# Antibody Fv substitutions against Callosobruchus maculatus lysozyme

The target was lysozyme from Callosobruchus maculatus: MAAPDKTAFRALAVYVMIAMVMSQEADQKCLGCICEAVSGCDTSSKCEGDKCGPYRISPAYWADAGKPTVNGESPDGATAYTNCVSDKSCAGSAVKAYMAKYKKDCNGDGVIDCDDFILIHLFGGDACTEHKLPGAVESRYEKCMKG

The starting Fv, numbered sequentially along each chain: VH: EVQLQESGPSLVKPSQTLSLTCSVTGDIERIFGYSWIRKFPGNKLEYMGYISYKDSIYYHPSLKSRISITRDTSKNQHYLQLSSVTTEDTATYYCANNGFKYWGEGTLVTVSA VL: DIVLTQSPATLSVTPGDSVSLSCRASQSVDKYLHWYQQKSHESPRLLIKYATTLESGIPSRFSGSGSGTDFTLSINSVETEDFGMYFCQQLKGRLRTFGGGTKLEIK

Modelled complex:
């Protein structure tokens, strides 16, 4: 049996590092299931109170996420917030930036994954350790993540 | 406005099973699950394990063969069992929520012949 | 296993002094470190979560700093109610290891 190729060993080590980093990010399935859980991914620009768009993002959340914009629009423009949170791709970028800033093990299960990201989404980075998902949101989220 | 309280025997003989209950009152909507922690004489804290609100369980590797953490959601109670105890298991036992904001008052358990 | 080493073991101060307590991790725990105060016959009280975030209801004279392996709890102008034990706890992963503690006592 030949010794393991040095190149193959390094590739495996890099893969493990990449997988650990990706497990600490909100991937596209996670974004889709957060969207599904909070609005059914409704593409209208509906608002529930101050939270708008398919991800139900508030202006404060959007600002905290770094004020991402569509099509190079100025973040200080009067329509920057509403255009971004109404656009699924831009709103998804806001969610990803928000999660990168606040990621933590909210539910205390020892890993940082989408179960934590949806809590951070709903309750913010500080309070995510103190709230469970509401039952209807939890049901839609769990179904989406399994399916 | 969440309160946790440990209860159980204060004296256990070697080789027996230590059984403790954590009772929870207040707004349980804020609770993801519960951890058990113990403090040895000499102020050393040891994390023992948790049960999450979805029944995911973790045990400290050094305790894994002897520990059981369970819950009864209808009673808002969580349980610790530690089998085959020795005098080295003498400690104050705490339950806490998995955010560690809320702690019980602690209960001293002495393991003595 | 991640080992947390707290220093000093005992710190004797006069009320009004400002102090710093150290917690060193044997490997990086990123920002996932909590600080606790425990007075005699009381349960641990969460002071600082995630290295730097002050828990609600904790006086602003407490602050936390650091990341990775080196963490500091600072108390500006120690008050008489601050004497007691202080513990750090790492929360990277599922095993939540505690430090050995620092006793803050009146000089």
């Amino acid at each position: 049996m030949a010794a393991p190729d040095k190149t193959a060993f390094r590739a495996l080590a890099v893969y493990v590092m990449i997988a650990m980093v990706m497990s600490q990010e909100a991937d596209q399935k996670c974004l889709g299931c957060i969207c599904e859980a909070v609005s059914g991914c409704d593409t209208s620009s509906k608002c529930e109170g101050d939270k708008c768009g398919p991800y139900r993002i508030s202006p404060a959340y959007w600002a905290d996420a770094g004020k991402p914009t569509v099509n190079g629009e100025s973040p200080d423009g009067a329509t920057a917030y509403t255009n971004c949170v109404s656009d699924k791709s831009c709103a998804g970028s806001a969610v990803k930036a928000y999660m990168a800033k606040y990621k933590k093990d909210c539910n205390g299960d020892g890993v940082i994954d989408c179960d934590d990201f949806i809590l951070i989404h709903l309750f913010g980075g500080d309070a995510c350790t103190e709230h469970k998902l509401p039952g209807a949101v939890e049901s839609r989220y769990e179904k989406c993540m399994k399916g | 406005e969440v309160q946790l309280q440990e209860s159980g025997p204060s004296l256990v003989k070697p080789s027996q099973t230590l059984s403790l209950t954590c009772s929870v009152t207040g707004d349980i909507e804020r609770i993801f699950g519960y951890s058990w922690i113990r403090k040895f004489p000499g102020n050393k804290l040891e994390y023992m394990g948790y049960i999450s609100y979805k029944d995911s369980i973790y045990y400290h590797p050094s305790l894994k063969s002897r520990i059981s953490i369970t819950r009864d959601t209808s009673k808002n109670q969580h349980y610790l069992q530690l089998s085959s105890v020795t005098t080295e298991d003498t400690a104050t036992y705490y339950c806490a929520n998995n955010g560690f904001k809320y702690w019980g008052e602690g209960t001293l358990v002495t393991v003595s012949a | 296993d991640i080992v947390l080493t707290q220093s000093p073991a005992t710190l004797s101060v006069t009320p009004g002094d400002s102090v710093s307590l150290s917690c060193r991790a044997s490997q990086s725990v990123d920002k996932y470190l909590h600080w606790y105060q425990q007075k005699s016959h009381e349960s641990p009280r969460l002071l600082i979560k995630y290295a730097t975030t002050l828990e609600s209801g904790i006086p602003s004279r407490f602050s936390g700093s650091g990341s990775g392996t080196d963490f500091t709890l600072s108390i500006n102008s120690v008050e008489t109610e601050d004497f007691g034990m202080y513990f750090c706890q790492q929360l990277k992963g599922r095993l939540r290891t505690f430090g050995g503690g620092t006793k803050l006592e009146i000089k």

All structures and binding effects described here were predicted by computation, and none was measured in a laboratory.

## Heavy-chain CDR-H1 and light-chain CDR-L2

The heavy-chain Ile31Glu substitution sharply reduced predicted affinity. In CDR-H1, Ile31 had only grazed target Lys132, and with glutamate the complex could not be modelled reliably. That marginal contact did not explain so large a loss. The starting design remained the parent.

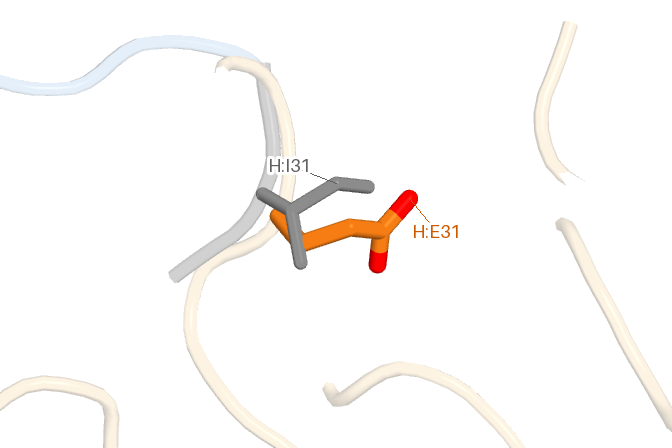
Heavy-chain Ile31Glu, with the old side chain gray and the new one orange; target residues, blue in close-ups, were too distant to be drawn. Throughout, dashed lines are the polar contacts of just the one model drawn; a bond that most other predictions lack is treated as absent in the text.

A quick pass on light-chain Tyr50Trp predicted that it would help binding. Both rings at this CDR-L2 position rested against target Lys104, so the larger indole may simply have covered more of the lysine's aliphatic stem. This candidate became the parent.

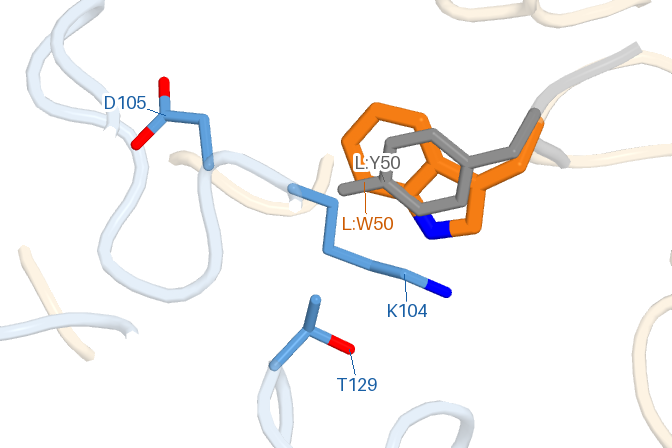
Light-chain Tyr50Trp beside target Lys104, Asp105 and Thr129.

Predicted affinity after heavy-chain Phe32Lys was greatly reduced. In CDR-H1, Phe32 had nestled among target Asn107, Leu119, Thr129, His131 and Lys132, whereas the lysine candidate found no dependable binding mode. Burying a charge among those residues was probably too costly, and the parent was kept.

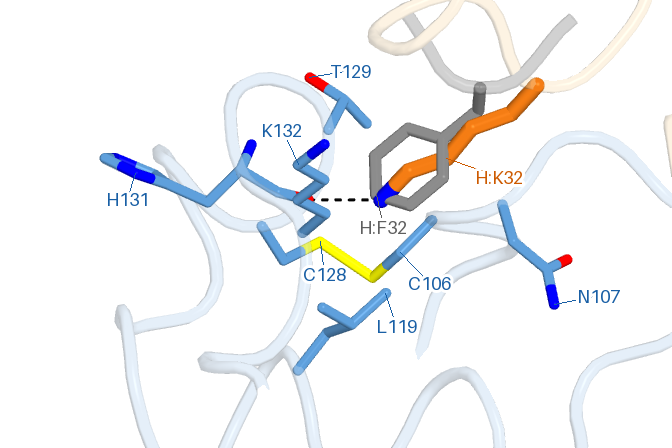
Heavy-chain Phe32Lys with target Asn107, Leu119, Thr129, His131 and Lys132.

With heavy-chain Phe32Tyr, the Fv was expected to bind worse than the parent. Tyrosine kept target Asn107 and Leu119 but lost Thr129, His131 and Lys132. Backbone hydrogen bonds from heavy-chain Ile31 to target Lys132 and from light-chain Arg96 to target Gly108 also disappeared. The added hydroxyl may have fitted poorly and shifted the Fv. Phenylalanine stayed.

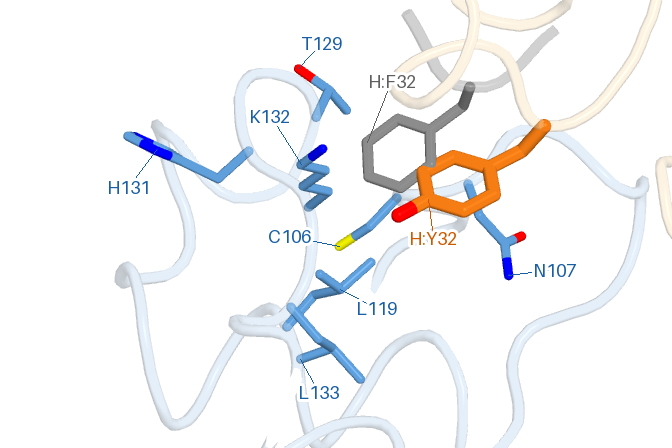
Heavy-chain Phe32Tyr among target Asn107, Leu119, Thr129, His131 and Lys132.

Heavy-chain Phe32Met yielded a binder computed to be roughly equivalent to the parent. Methionine reached all of the phenylalanine's target partners except Lys132, suggesting that a flexible nonpolar side chain could stand in for the ring. The substitution was not carried forward.

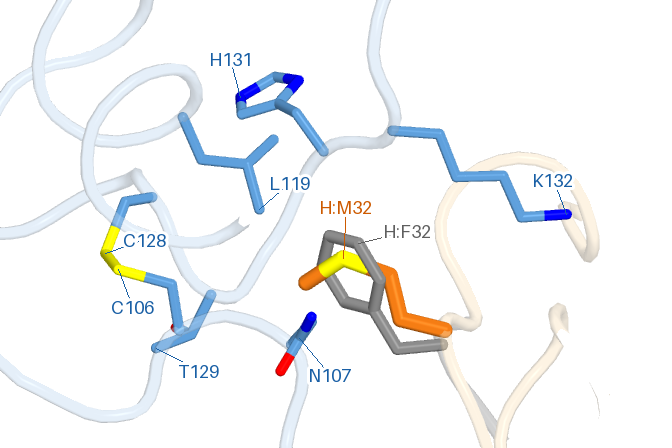
Heavy-chain Phe32Met near target Asn107, Leu119, Thr129 and His131.

Under heavy-chain Phe32Trp/Lys101Tyr, the modelled interaction was strongly disfavoured. The pair enlarged the well-packed CDR-H1 ring and removed the CDR-H3 lysine's salt bridge to target Glu130, and no trustworthy complex emerged. Crowding, the lost charge or both could have been responsible. Neither substitution was kept.

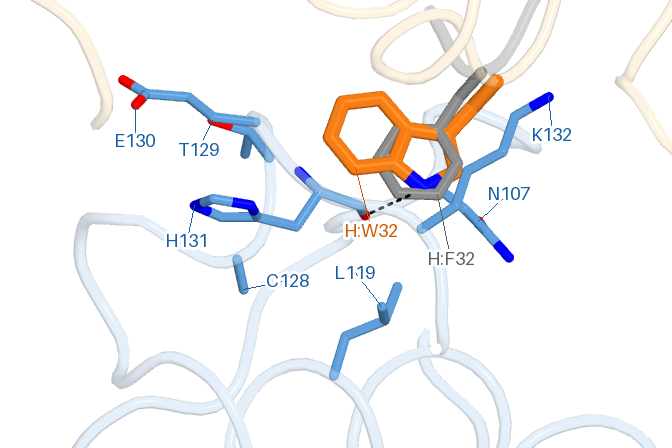
Heavy-chain Phe32Trp with target Asn107, Leu119, Glu130 and His131.

The heavy-chain Ile31Arg substitution lowered predicted affinity by a wide margin. In the parent, Ile31 made a backbone hydrogen bond with target Lys132; the arginine candidate could not be placed with confidence and was dropped. Since glutamate had also fared badly, this position perhaps needed a nonpolar side chain to support the loop.

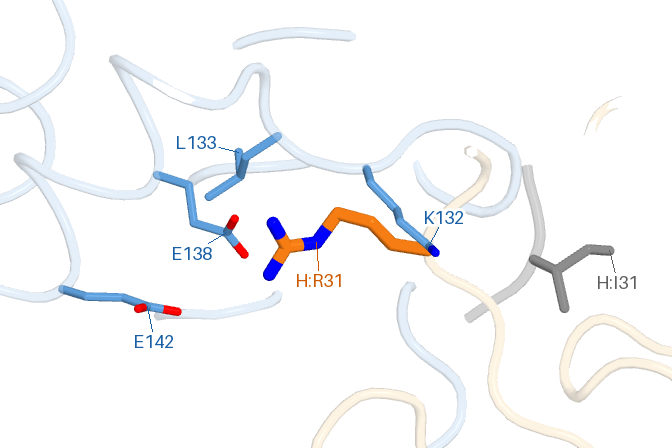
Heavy-chain Ile31Arg laid onto the parent's pose, near target Lys132, Leu133, Glu138 and Glu142.

## The light-chain loops and the charged contacts

A quick look at light-chain Thr53His/Arg94Thr predicted serious harm to binding. In CDR-L2, histidine turned a faint touch on target Asp126 into packing and a hydrogen bond, while in CDR-L3 threonine lay against target Gly110 as arginine had. These contacts did not explain the loss. Removing a positive charge near an acidic target loop may have mattered, but neither substitution was tested alone. The parent stood.

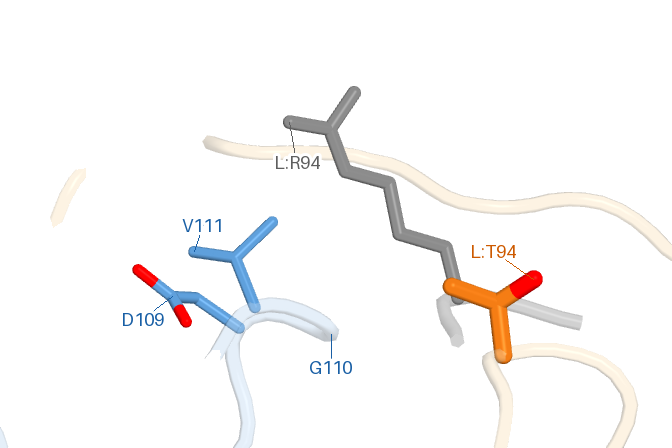
Light-chain Arg94Thr beside target Asp109, Gly110 and Val111.

After heavy-chain Lys54Thr/Lys101His, computed affinity fell steeply. Lys54 in CDR-H2 had formed salt bridges with target Asp115 and Glu142, and Lys101 with target Glu130. The candidate gave no reliable complex and was discarded. This acidic surface probably favored positive partners, although the two lysines' contributions could not be separated.

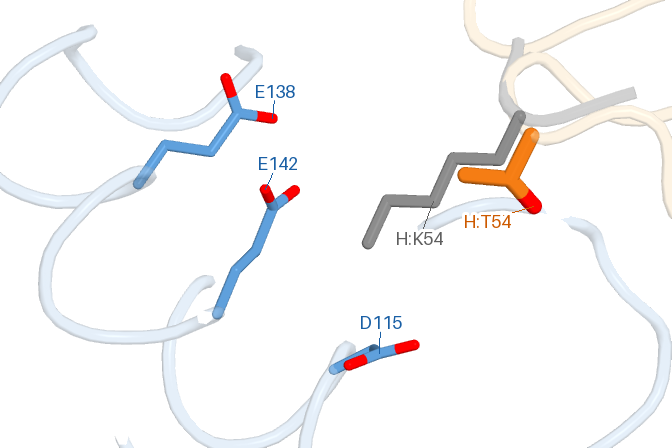
Heavy-chain Lys54Thr with target Asp115, Glu138 and Glu142.

With light-chain Tyr32Glu, the Fv was predicted to bind far worse. The CDR-L1 tyrosine had hydrogen-bonded to the backbone of target Lys103 and leaned on target Lys104 and Ile112. Glutamate offered neither a ring nor a hydroxyl donor, plausibly why no convincing binding mode remained. Tyrosine was retained.

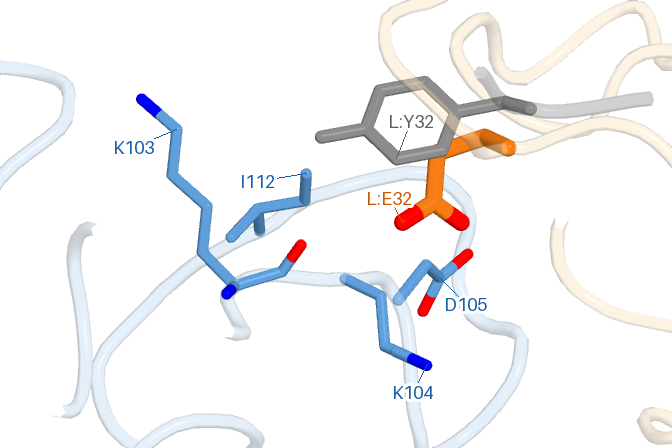
Light-chain Tyr32Glu near target Lys103, Lys104, Asp105 and Ile112.

Heavy-chain Arg30Lys gave a binder modelled as about equal to the parent. The CDR-H1 arginine had packed against target Glu130 and formed a salt bridge with it, while lysine merely brushed target Thr129 and Glu130. That bridge appeared dispensable, perhaps because heavy-chain Lys101 and light-chain Lys49 also paired with the glutamate in the parent. Arginine stayed.

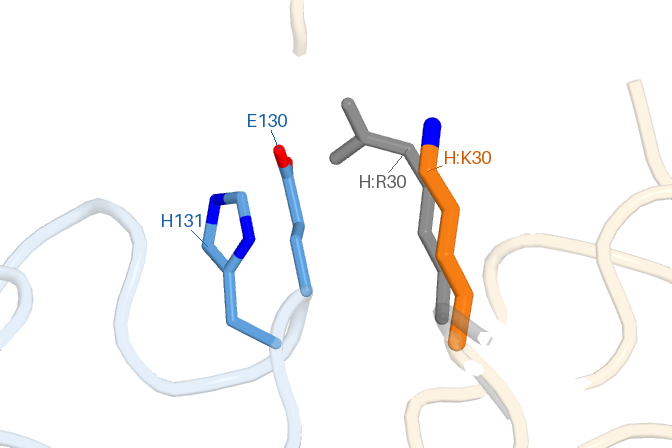
Heavy-chain Arg30Lys beside target Glu130 and His131.

Under light-chain Lys49Tyr, the predicted interaction was heavily disfavoured. This framework lysine had formed a salt bridge with target Glu130, and the tyrosine candidate's placement was uncertain. Either the missing charge or the ring's bulk could have disturbed the interface, and the substitution was set aside.

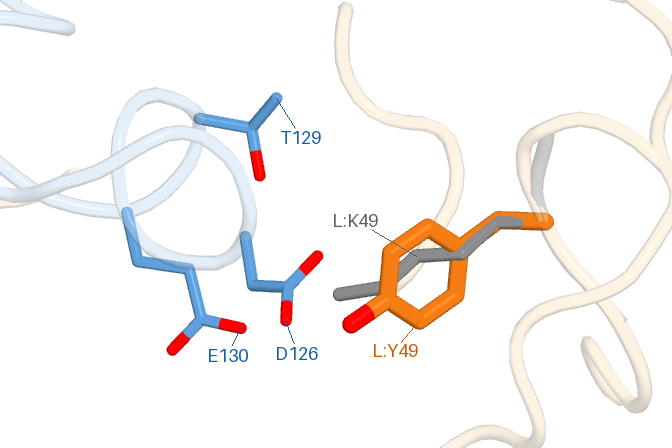
Light-chain Lys49Tyr laid onto the parent's pose, with target Asp126, Thr129 and Glu130.

## CDR-L3 and the heavy-chain packing positions

The light-chain Gly93Val substitution was about neutral for predicted affinity. Both residues at this CDR-L3 position only skimmed target Gly110. Light-chain Arg94 gained contact with target Val111, while salt bridges from heavy-chain Lys54 to target Asp115 and light-chain Lys49 to target Glu130 vanished. Losing the latter bridge was therefore probably not the whole explanation for Lys49Tyr. The parent was unchanged.

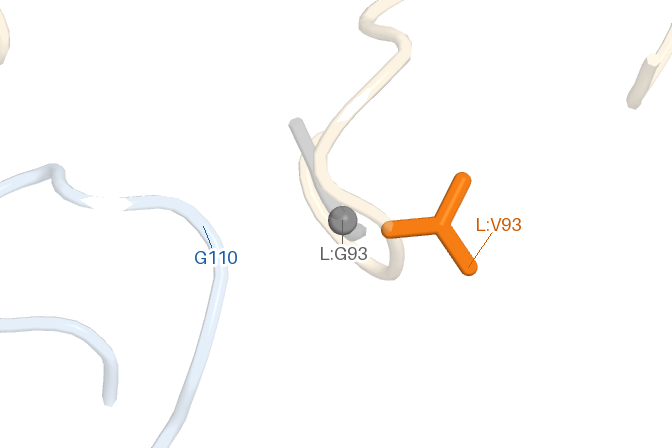
Light-chain Gly93Val next to target Gly110.

A quick pass on heavy-chain Tyr50Phe/light-chain Arg96Lys predicted a large gain in binding. In CDR-H2, phenylalanine gave up a hydrogen bond to the backbone of target Asp109 but packed against both Gly108 and Asp109. The CDR-L3 lysine preserved arginine's salt bridge to target Asp105 and hydrogen bond to the target Gly108 backbone.

Elsewhere, heavy-chain Glu29, Tyr53 and Asn98 gained polar contacts with target Lys132, Glu138 and the Cys106 backbone, respectively, while heavy-chain Phe32 lost target Thr129 and His131. The two smaller side chains may have let the Fv settle differently, though neither could be credited alone. This candidate became the parent.

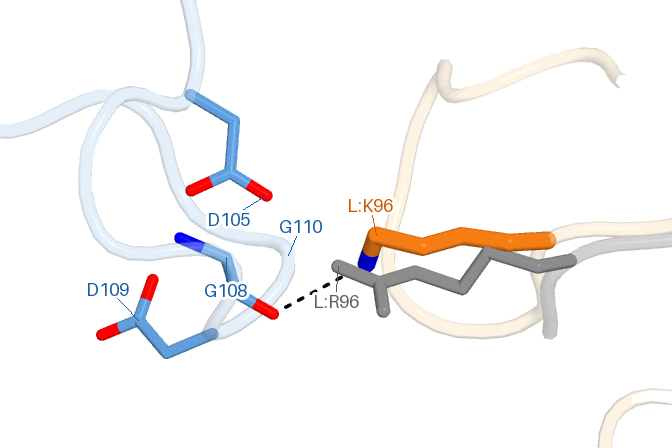
Light-chain Arg96Lys with target Asp105, Gly108, Asp109 and Gly110.

Predicted affinity after heavy-chain Phe32Leu improved. In the new parent, phenylalanine touched only target Asn107 and Lys132; leucine kept both and recovered Thr129 and His131. Heavy-chain Glu29 also exchanged its salt bridge with target Lys132 for a hydrogen bond between their backbones. The compact, branched side chain seemed to fit this arrangement better, and it was carried forward.

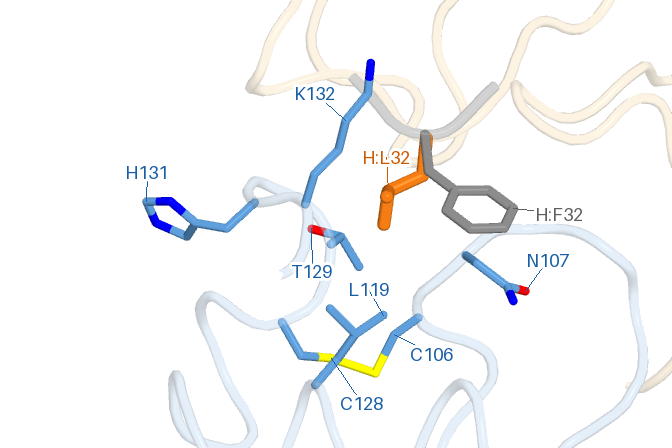
Heavy-chain Phe32Leu among target Asn107, Thr129, His131 and Lys132.

## The whole interface

The best design combined heavy-chain Phe32Leu/Tyr50Phe with light-chain Tyr50Trp/Arg96Lys. Its interface was modelled confidently, and it was predicted to bind far better than the starting Fv.

Its sequence: VH: EVQLQESGPSLVKPSQTLSLTCSVTGDIERILGYSWIRKFPGNKLEYMGFISYKDSIYYHPSLKSRISITRDTSKNQHYLQLSSVTTEDTATYYCANNGFKYWGEGTLVTVSA VL: DIVLTQSPATLSVTPGDSVSLSCRASQSVDKYLHWYQQKSHESPRLLIKWATTLESGIPSRFSGSGSGTDFTLSINSVETEDFGMYFCQQLKGRLKTFGGGTKLEIK

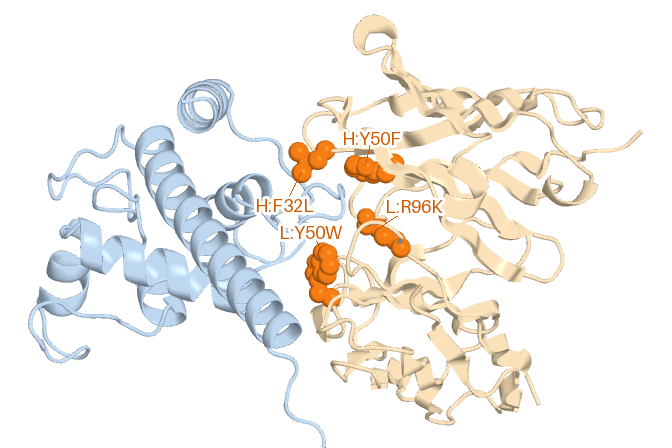
The final complex, with the target pale blue, the binder pale orange and side chains that differ from the start as orange spheres.

The predictions favored a medium-sized nonpolar residue at heavy-chain position 32, against target Asn107, Thr129, His131 and Lys132. Leucine did best and methionine was tolerated, while tyrosine and especially lysine lowered predicted affinity. Around target Lys104, they favored aromatic rings, light-chain Tyr32 and Trp50. Along the target loop from Asp105 to Gly110, they favored heavy-chain Phe50 together with light-chain Lys96.

They also favored keeping lysines opposite the target's acidic residues: heavy-chain Lys54 by target Glu138 and Glu142, and heavy-chain Lys101 and light-chain Lys49 by target Glu130. The evidence for those heavy-chain lysines, as for light-chain Arg94, came only from paired substitutions. Other changes the predictions argued against were a charge of either sign at heavy-chain position 31, glutamate at light-chain position 32 and tyrosine at light-chain position 49.